Changing a nanobody at the helical face of a MarR-type protein

A single phenylalanine provides the only aromatic ring on a mostly helical site rich in glutamate, lysine and leucine. The site belongs to the target, an HTH MarR-type domain-containing protein from Pseudomonadota.

Target sequence: MPSHTLSKQDFEALSTFRYQLRKFLRFSEEAAQAEGVTPQQYLLLLHVKGTPGRDWASVGELAERLQSQHHSVVALVSRCEKLKLVQRRNSEVDRRQVNIHLLPAGERCLAKLAELHHAELNTLADIFRVPTINT

Starting nanobody: QVQLVESGGGLVQAGGSLRLSCVVSGSIKNVGIMGWYRQAPGKQRELVAAIMDSGTAIYVDSVKGRFTISKDNAKKTVYLQMNSLKPEDTADYFCNLRFSSRRGADVWGQGTQVTVSS

A model of the two together, with the target as the first chain:
Amino acid sequence: MPSHTLSKQDFEALSTFRYQLRKFLRFSEEAAQAEGVTPQQYLLLLHVKGTPGRDWASVGELAERLQSQHHSVVALVSRCEKLKLVQRRNSEVDRRQVNIHLLPAGERCLAKLAELHHAELNTLADIFRVPTINT
Amino acid sequence: QVQLVESGGGLVQAGGSLRLSCVVSGSIKNVGIMGWYRQAPGKQRELVAAIMDSGTAIYVDSVKGRFTISKDNAKKTVYLQMNSLKPEDTADYFCNLRFSSRRGADVWGQGTQVTVSS
Repeated sequence: MPSHTLSKQDFEALSTFRYQLRKFLRFSEEAAQAEGVTPQQYLLLLHVKGTPGRDWASVGELAERLQSQHHSVVALVSRCEKLKLVQRRNSEVDRRQVNIHLLPAGERCLAKLAELHHAELNTLADIFRVPTINT
Repeated sequence: QVQLVESGGGLVQAGGSLRLSCVVSGSIKNVGIMGWYRQAPGKQRELVAAIMDSGTAIYVDSVKGRFTISKDNAKKTVYLQMNSLKPEDTADYFCNLRFSSRRGADVWGQGTQVTVSS
């Protein structure tokens, strides 16, 4: 009954998946560094721009997308603001809510990084499929 | 002032090879990404290949395995080796430097024409 034993090909598939994922993450880190930002700063810009239906996001929404604690995202926003990548604005609906908007430098940085990531993702189209494991 | 001068374009038959060169005048300090872009008639300019300061190279799918980007920092030159050329590779090829400043400063060359005949 081979349903409880992984084949050689199953181990090859798992190994390849982990290898390709690591390569993509390493590429993303290098690309961010080449643009003069950290990977976290890149992801913040991406999630601000990528909020469905609008081009801004609240700190709470960014914390969810980043899978990070709220206070960590507040600190990250502050670092991005010091770099002139984003700007805090008060919500027009709730003045106590702070929304994060891209500044022109953040838009340009994100556009270049997104271009590189899009090209790399197309070459790794299978990286996000769950490997088939013999059962 | 940083200026880029591309060379190496020309007319070549399908299956042939060309090597593009991009010579940088001025300082390459703080250049984070060097790249080659192309623009076919009536189309938008698109990325072909890029090389980061770390040496990591990126290629679009249509050229992967056929094109190789490289750099020589001592000569301040970026190369694109284009093998197994196809008619769809016909375009103006542009060198681009991207500085690691947050202002997104780009420097572009004038371009060099590559024409691949069948």

All structures were predicted, and each effect reflects a computed rating of the interface, not a measurement. Residues are numbered sequentially along each chain, not by an antibody scheme. Each trial changed one nanobody residue in the parent, the best design up to that point.

Trial 1. Serine 100 in CDR3, which grazed the target's Ala34, Glu35 and Gly36, was changed to isoleucine. The variant scored far below the parent. No reliable binding pose emerged, perhaps because a side chain branched close to the backbone suited this loop poorly.

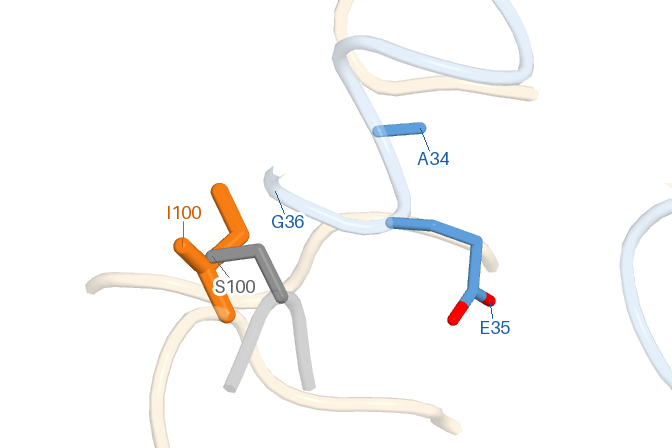
Serine 100 (gray) to isoleucine (orange), overlaid on the parent's pose, with target Ala34, Glu35 and Gly36 in blue. These views use one predicted model apiece and draw its polar contacts as dashes; only those that persist from model to model count as bonds in the text.

Trial 2. Glycine 32 in CDR1, in marginal contact with the target's Ala34, was changed to isoleucine. This design ranked far lower and could not be placed with confidence. The loop may need the backbone freedom or small size of glycine.

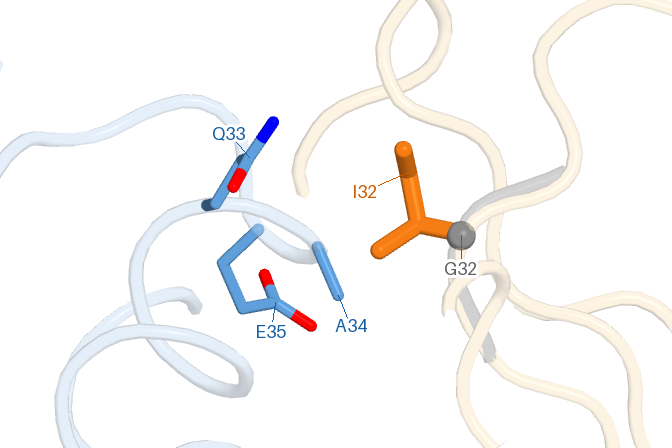
Glycine 32 to isoleucine, overlaid on the parent's pose near target Gln33, Ala34 and Glu35.

Trial 3. Serine 54 in CDR2, hydrogen-bonded to the target's Glu30, was changed to aspartate. The result was expected to be a much weaker binder. Its pose was uncertain, but replacing a hydroxyl donor with a negative charge beside glutamate probably turned attraction into repulsion.

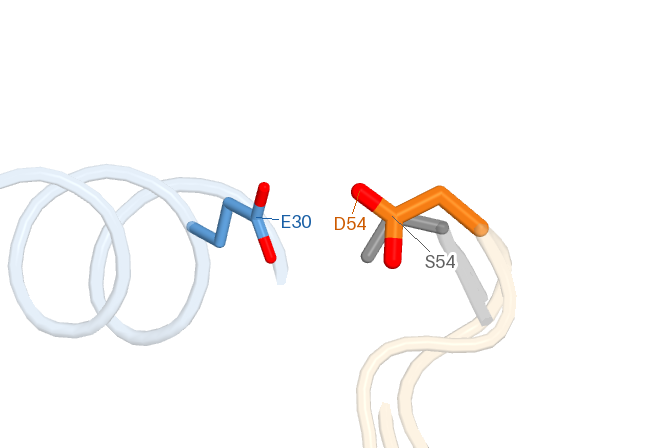
Serine 54 to aspartate, overlaid on the parent's pose beside target Glu30.

Trial 4. Arginine 102 in CDR3, which had no consistent target contact, was changed to glycine. The design ranked lower. Glycine brushed the target's Glu35 and Gly36, and the nanobody's Arg98 gained a salt bridge to target Glu115. These contacts do not explain the decline, though glycine may have loosened the loop.

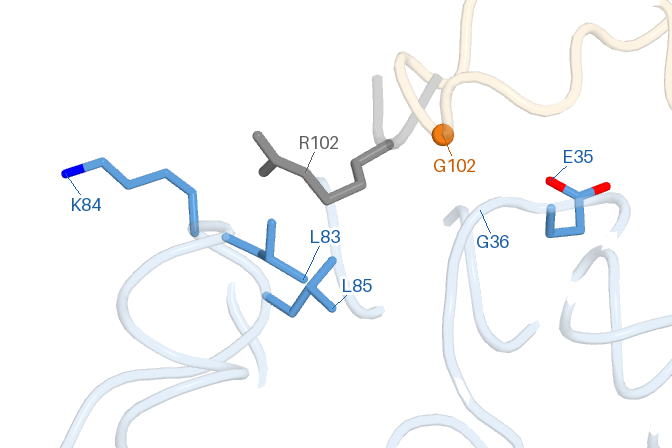
Arginine 102 to glycine, with target Glu35, Gly36, Leu83, Lys84 and Leu85.

Trial 5. Methionine 52 in CDR2, which lay against the target's Phe27, Glu30 and Ala31, was changed to isoleucine. It scored below the parent, with no dependable pose. Hydrophobicity alone was apparently insufficient, and methionine's long, flexible chain may fit this helix better.

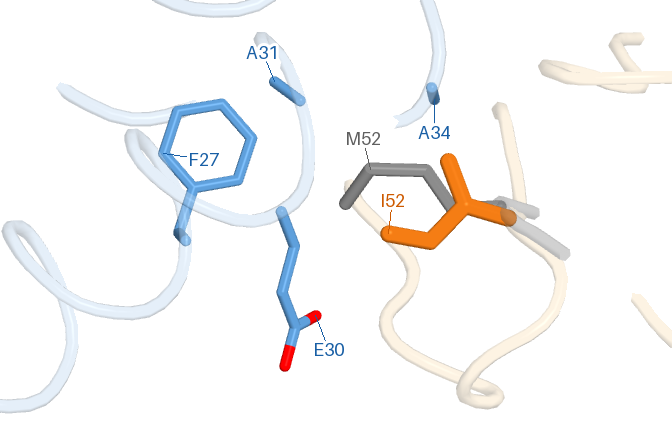
Methionine 52 to isoleucine, overlaid on the parent's pose near target Phe27, Glu30, Ala31 and Ala34.

Trial 6. Serine 100, at the edge of the target's Ala34, Glu35 and Gly36, was changed to arginine. The ranking was essentially unchanged, so the parent was kept. Arginine only skimmed those residues and Gln33, while the nanobody's Arg98 gained bonds to target Glu115 and the Lys112 backbone. Size alone therefore seems not to explain the isoleucine result.

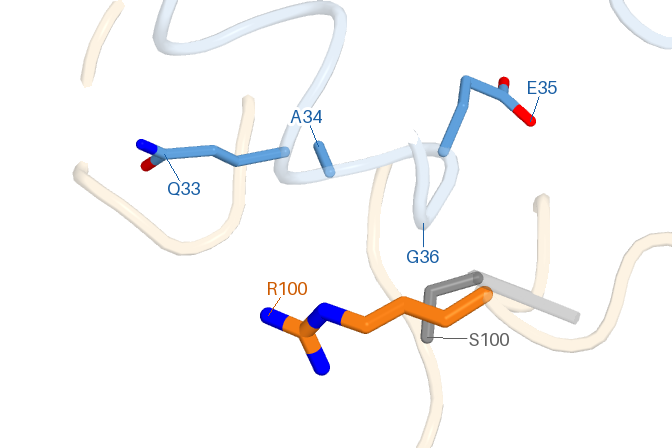
Serine 100 to arginine, with target Gln33, Ala34, Glu35 and Gly36.

Trial 7. Arginine 98 in CDR3 was changed to isoleucine. It had formed a salt bridge with the target's Glu35 and rested against Lys112, despite their like charges. The variant ranked lower and lacked a trustworthy pose. A short hydrocarbon cannot pair with glutamate, which probably outweighed any relief from repulsion.

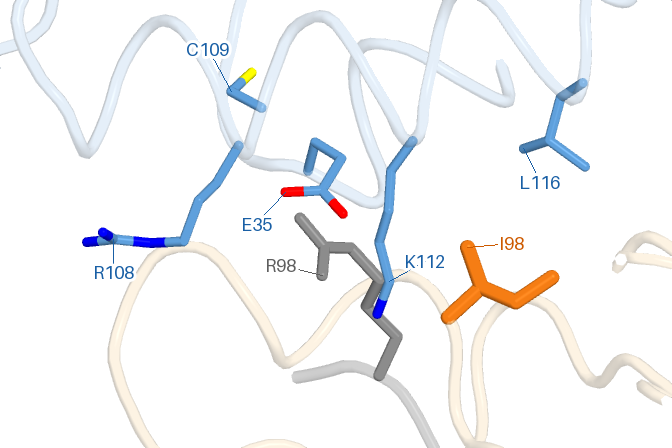
Arginine 98 to isoleucine, with target Glu35, Arg108, Cys109, Lys112 and Leu116.

Trial 8. Tyrosine 59 in CDR2, which lightly touched the target's Ala119 and Thr123, was changed to glycine. The design scored level with the parent and was not adopted. Only a faint contact with Thr123 remained, suggesting that the ring had added little to the interface.

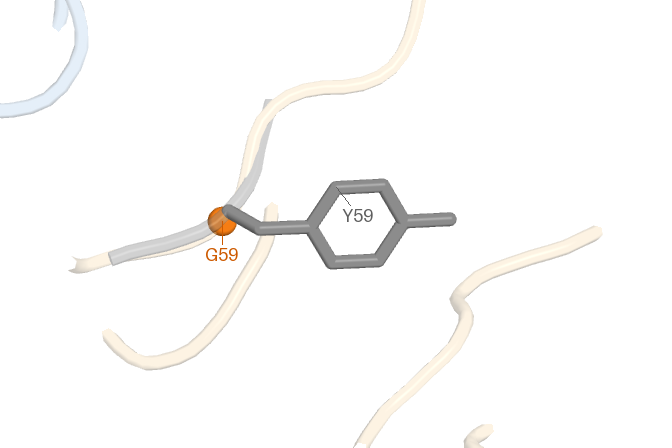
Tyrosine 59 to glycine, with no target residue close enough to be drawn.

Trial 9. Glycine 32, just within reach of the target's Ala34, was changed to glutamine. A weaker binder was predicted. Glutamine packed against Ala34 and some bonds formed elsewhere, but the nanobody's Met52 lost target Ala31, and its Thr56 lost the hydrogen bond to Glu30. A side chain here may disturb the seating of neighboring CDR2.

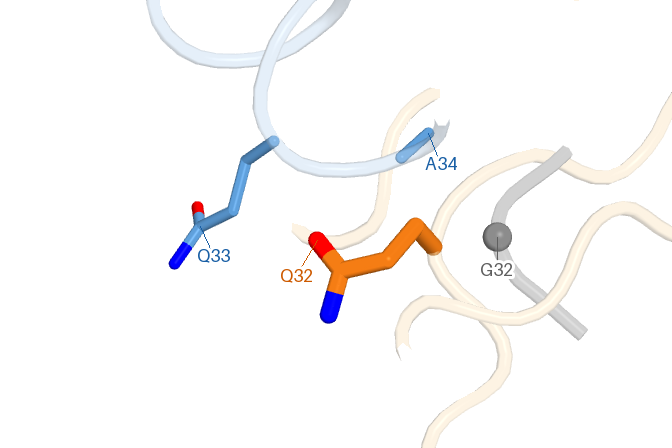
Glycine 32 to glutamine, with target Gln33 and Ala34.

Trial 10. Methionine 52, covering the target's Phe27, Glu30 and Ala31, was changed to threonine. The variant ranked far lower, and its placement was unresolved. Threonine is branched like isoleucine but smaller and polar, so it presumably covered this patch even less well.

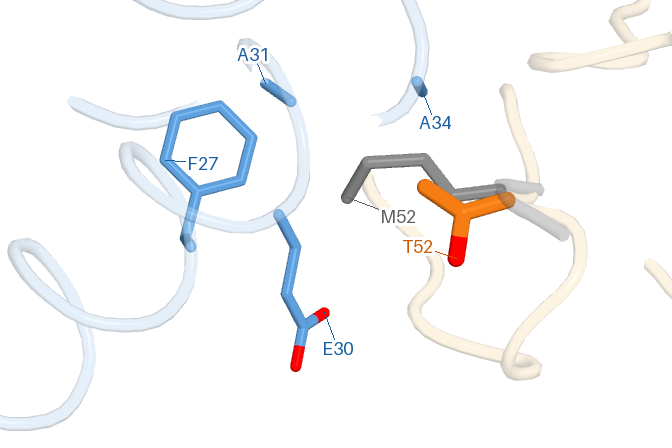
Methionine 52 to threonine, overlaid on the parent's pose near target Phe27, Glu30, Ala31 and Ala34.

Trial 11. Arginine 98, paired with the target's Glu35 and lying against Lys112, was changed to lysine. It scored far below the parent and gave no reliable pose. Since neither lysine nor isoleucine served, the position probably depends on arginine's reach and its broad, hydrogen-bonding guanidinium group, beyond charge alone.

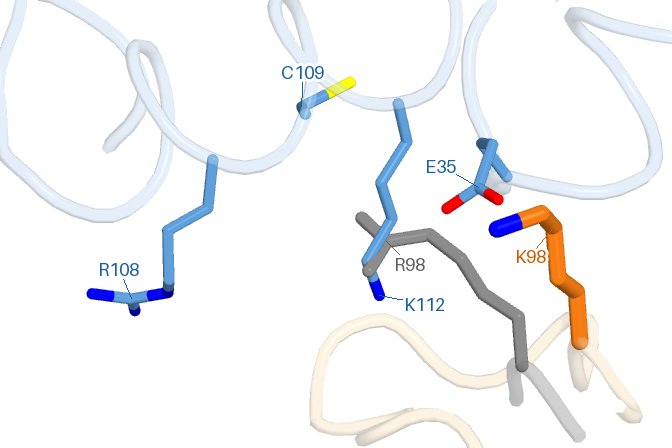
Arginine 98 to lysine, with target Glu35, Arg108, Cys109 and Lys112.

Trial 12. Aspartate 106 in CDR3, salt-bridged to the target's Lys112, was changed to glutamine. The design was expected to be a weaker binder. Its pose was doubtful, but a neutral amide cannot balance lysine's charge, which may matter especially with the nanobody's Arg98 nearby.

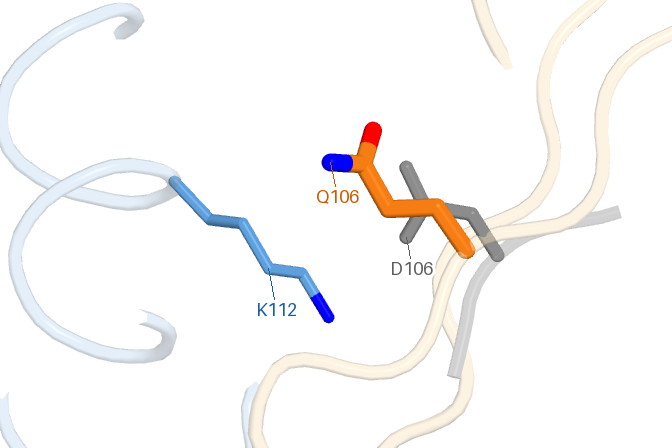
Aspartate 106 to glutamine, with target Lys112.

Trial 13. Threonine 56 in CDR2, hydrogen-bonded to the target's Glu30, was changed to arginine. The two designs ranked about equally, and the parent stayed. Arginine gave up Glu30, lay against target Phe27 and bonded to the Lys23 backbone, while CDR3 also gained contacts. The gains and the loss apparently balanced.

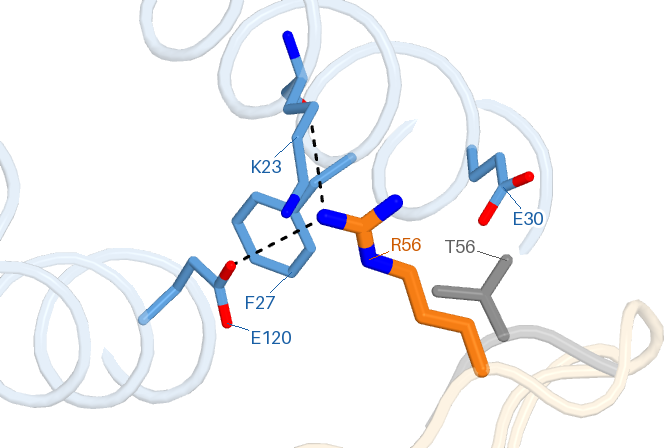
Threonine 56 to arginine, with target Lys23, Phe27, Glu30 and Glu120.

Trial 14. Threonine 56, with its hydrogen bond to the target's Glu30, was changed to tyrosine. This variant scored above the parent and replaced it. Tyrosine packed against target Phe27 and Glu120 and hydrogen-bonded to the latter. The nanobody's Ile58 also reached Glu120, and the backbone of its Asp53 and Ser54 bonded to Glu30. Arginine had touched Phe27 too, so the advantage probably lay in a flat ring whose hydroxyl could engage a second helix.

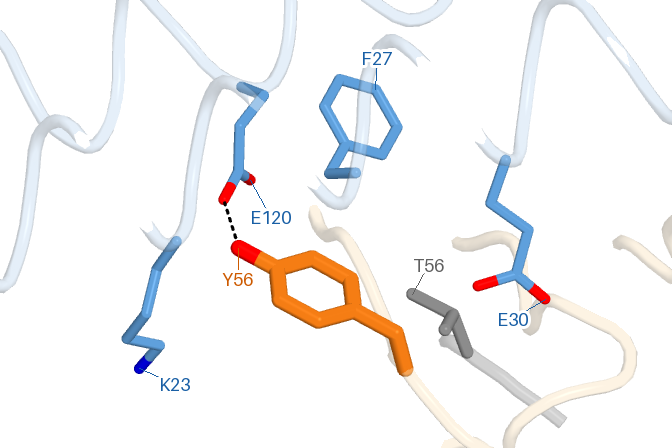
Threonine 56 to tyrosine, with target Lys23, Phe27, Glu30 and Glu120.

Trial 15. In the Tyr56 parent, isoleucine 33 in CDR1, resting on the target's Ala34, was changed to tyrosine. The score hardly moved, and isoleucine was retained. Tyrosine kept Ala34, reached target Leu116 and hydrogen-bonded to Glu35. However, the nanobody's Arg98 lost its contacts with Leu116, Glu115 and the Lys112 backbone, suggesting that the two side chains competed for space.

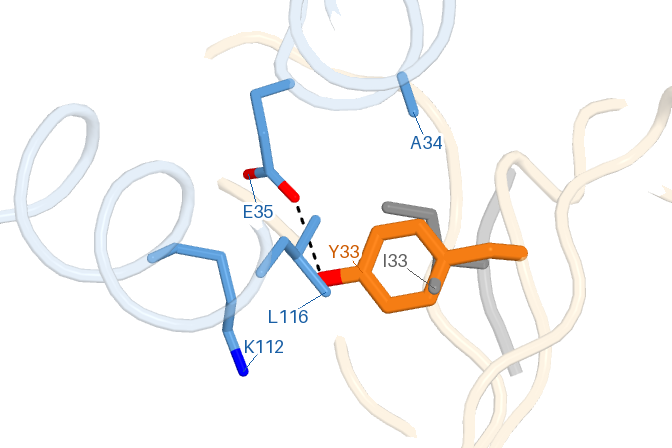
Isoleucine 33 to tyrosine, with target Ala34, Glu35, Lys112 and Leu116.

Trial 16. Serine 100, which in this parent packed against the target's Ala34, was changed to proline. The design ranked higher and became the parent. Proline lay against target Glu35, the backbone of nanobody Phe99 bonded to Lys112, and nanobody Ile33 and Asp61 gained packing, although Arg98 lost its salt bridge to Glu35. Proline may have held CDR3 in a favorable shape that neither isoleucine nor arginine imposed.

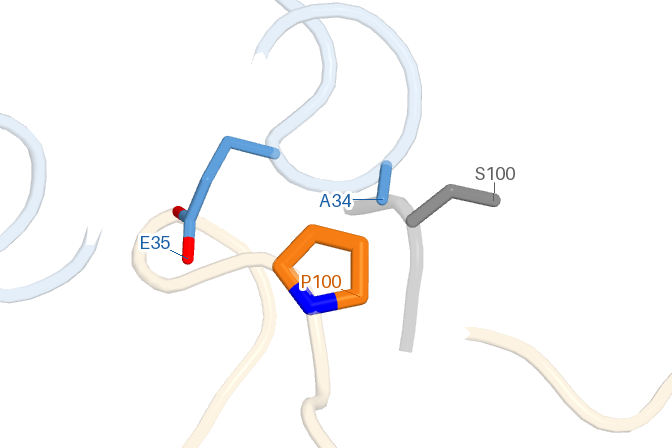
Serine 100 to proline, with the old nanobody overlaid on the new pose beside target Ala34 and Glu35.

The best design carried two changes, threonine 56 to tyrosine and serine 100 to proline. It ranked far above the starting nanobody, and its predicted interface was moderately confident.

Final nanobody: QVQLVESGGGLVQAGGSLRLSCVVSGSIKNVGIMGWYRQAPGKQRELVAAIMDSGYAIYVDSVKGRFTISKDNAKKTVYLQMNSLKPEDTADYFCNLRFPSRRGADVWGQGTQVTVSS

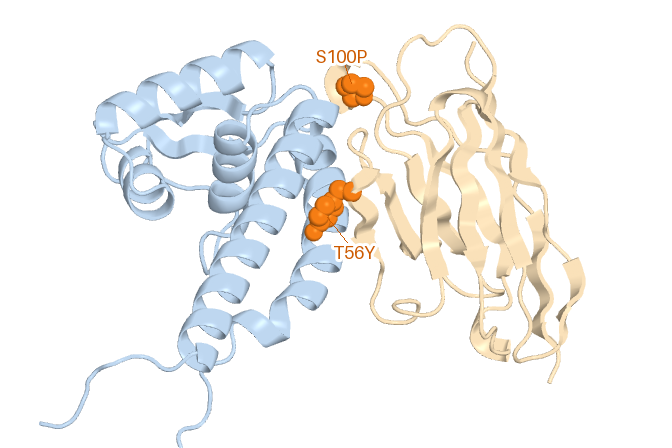
The final complex, with the target pale blue, the nanobody pale orange and the changed side chains as orange spheres.

For this target, the predictions favor covering Phe27 with the nanobody's Met52, Tyr56 and Ile58: a flexible hydrophobic chain, an aromatic ring that also bonds to target Glu120, and an aliphatic neighbor. Target Glu30 is best met by a neutral hydrogen-bond donor such as Ser54. Around target Lys112 and Glu115, the predictions favor arginine at 98 and an acid at 106, alongside the framework's Tyr37 and Leu47, which were not varied. They also favor proline at 100 and keeping Arg102, which finally reached target Leu83 and Leu85.

The changes to avoid, by these predictions, are added bulk at 32, short branched residues at 52, an acid at 54, lysine or isoleucine at 98, isoleucine at 100, glycine at 102 and a neutral amide at 106.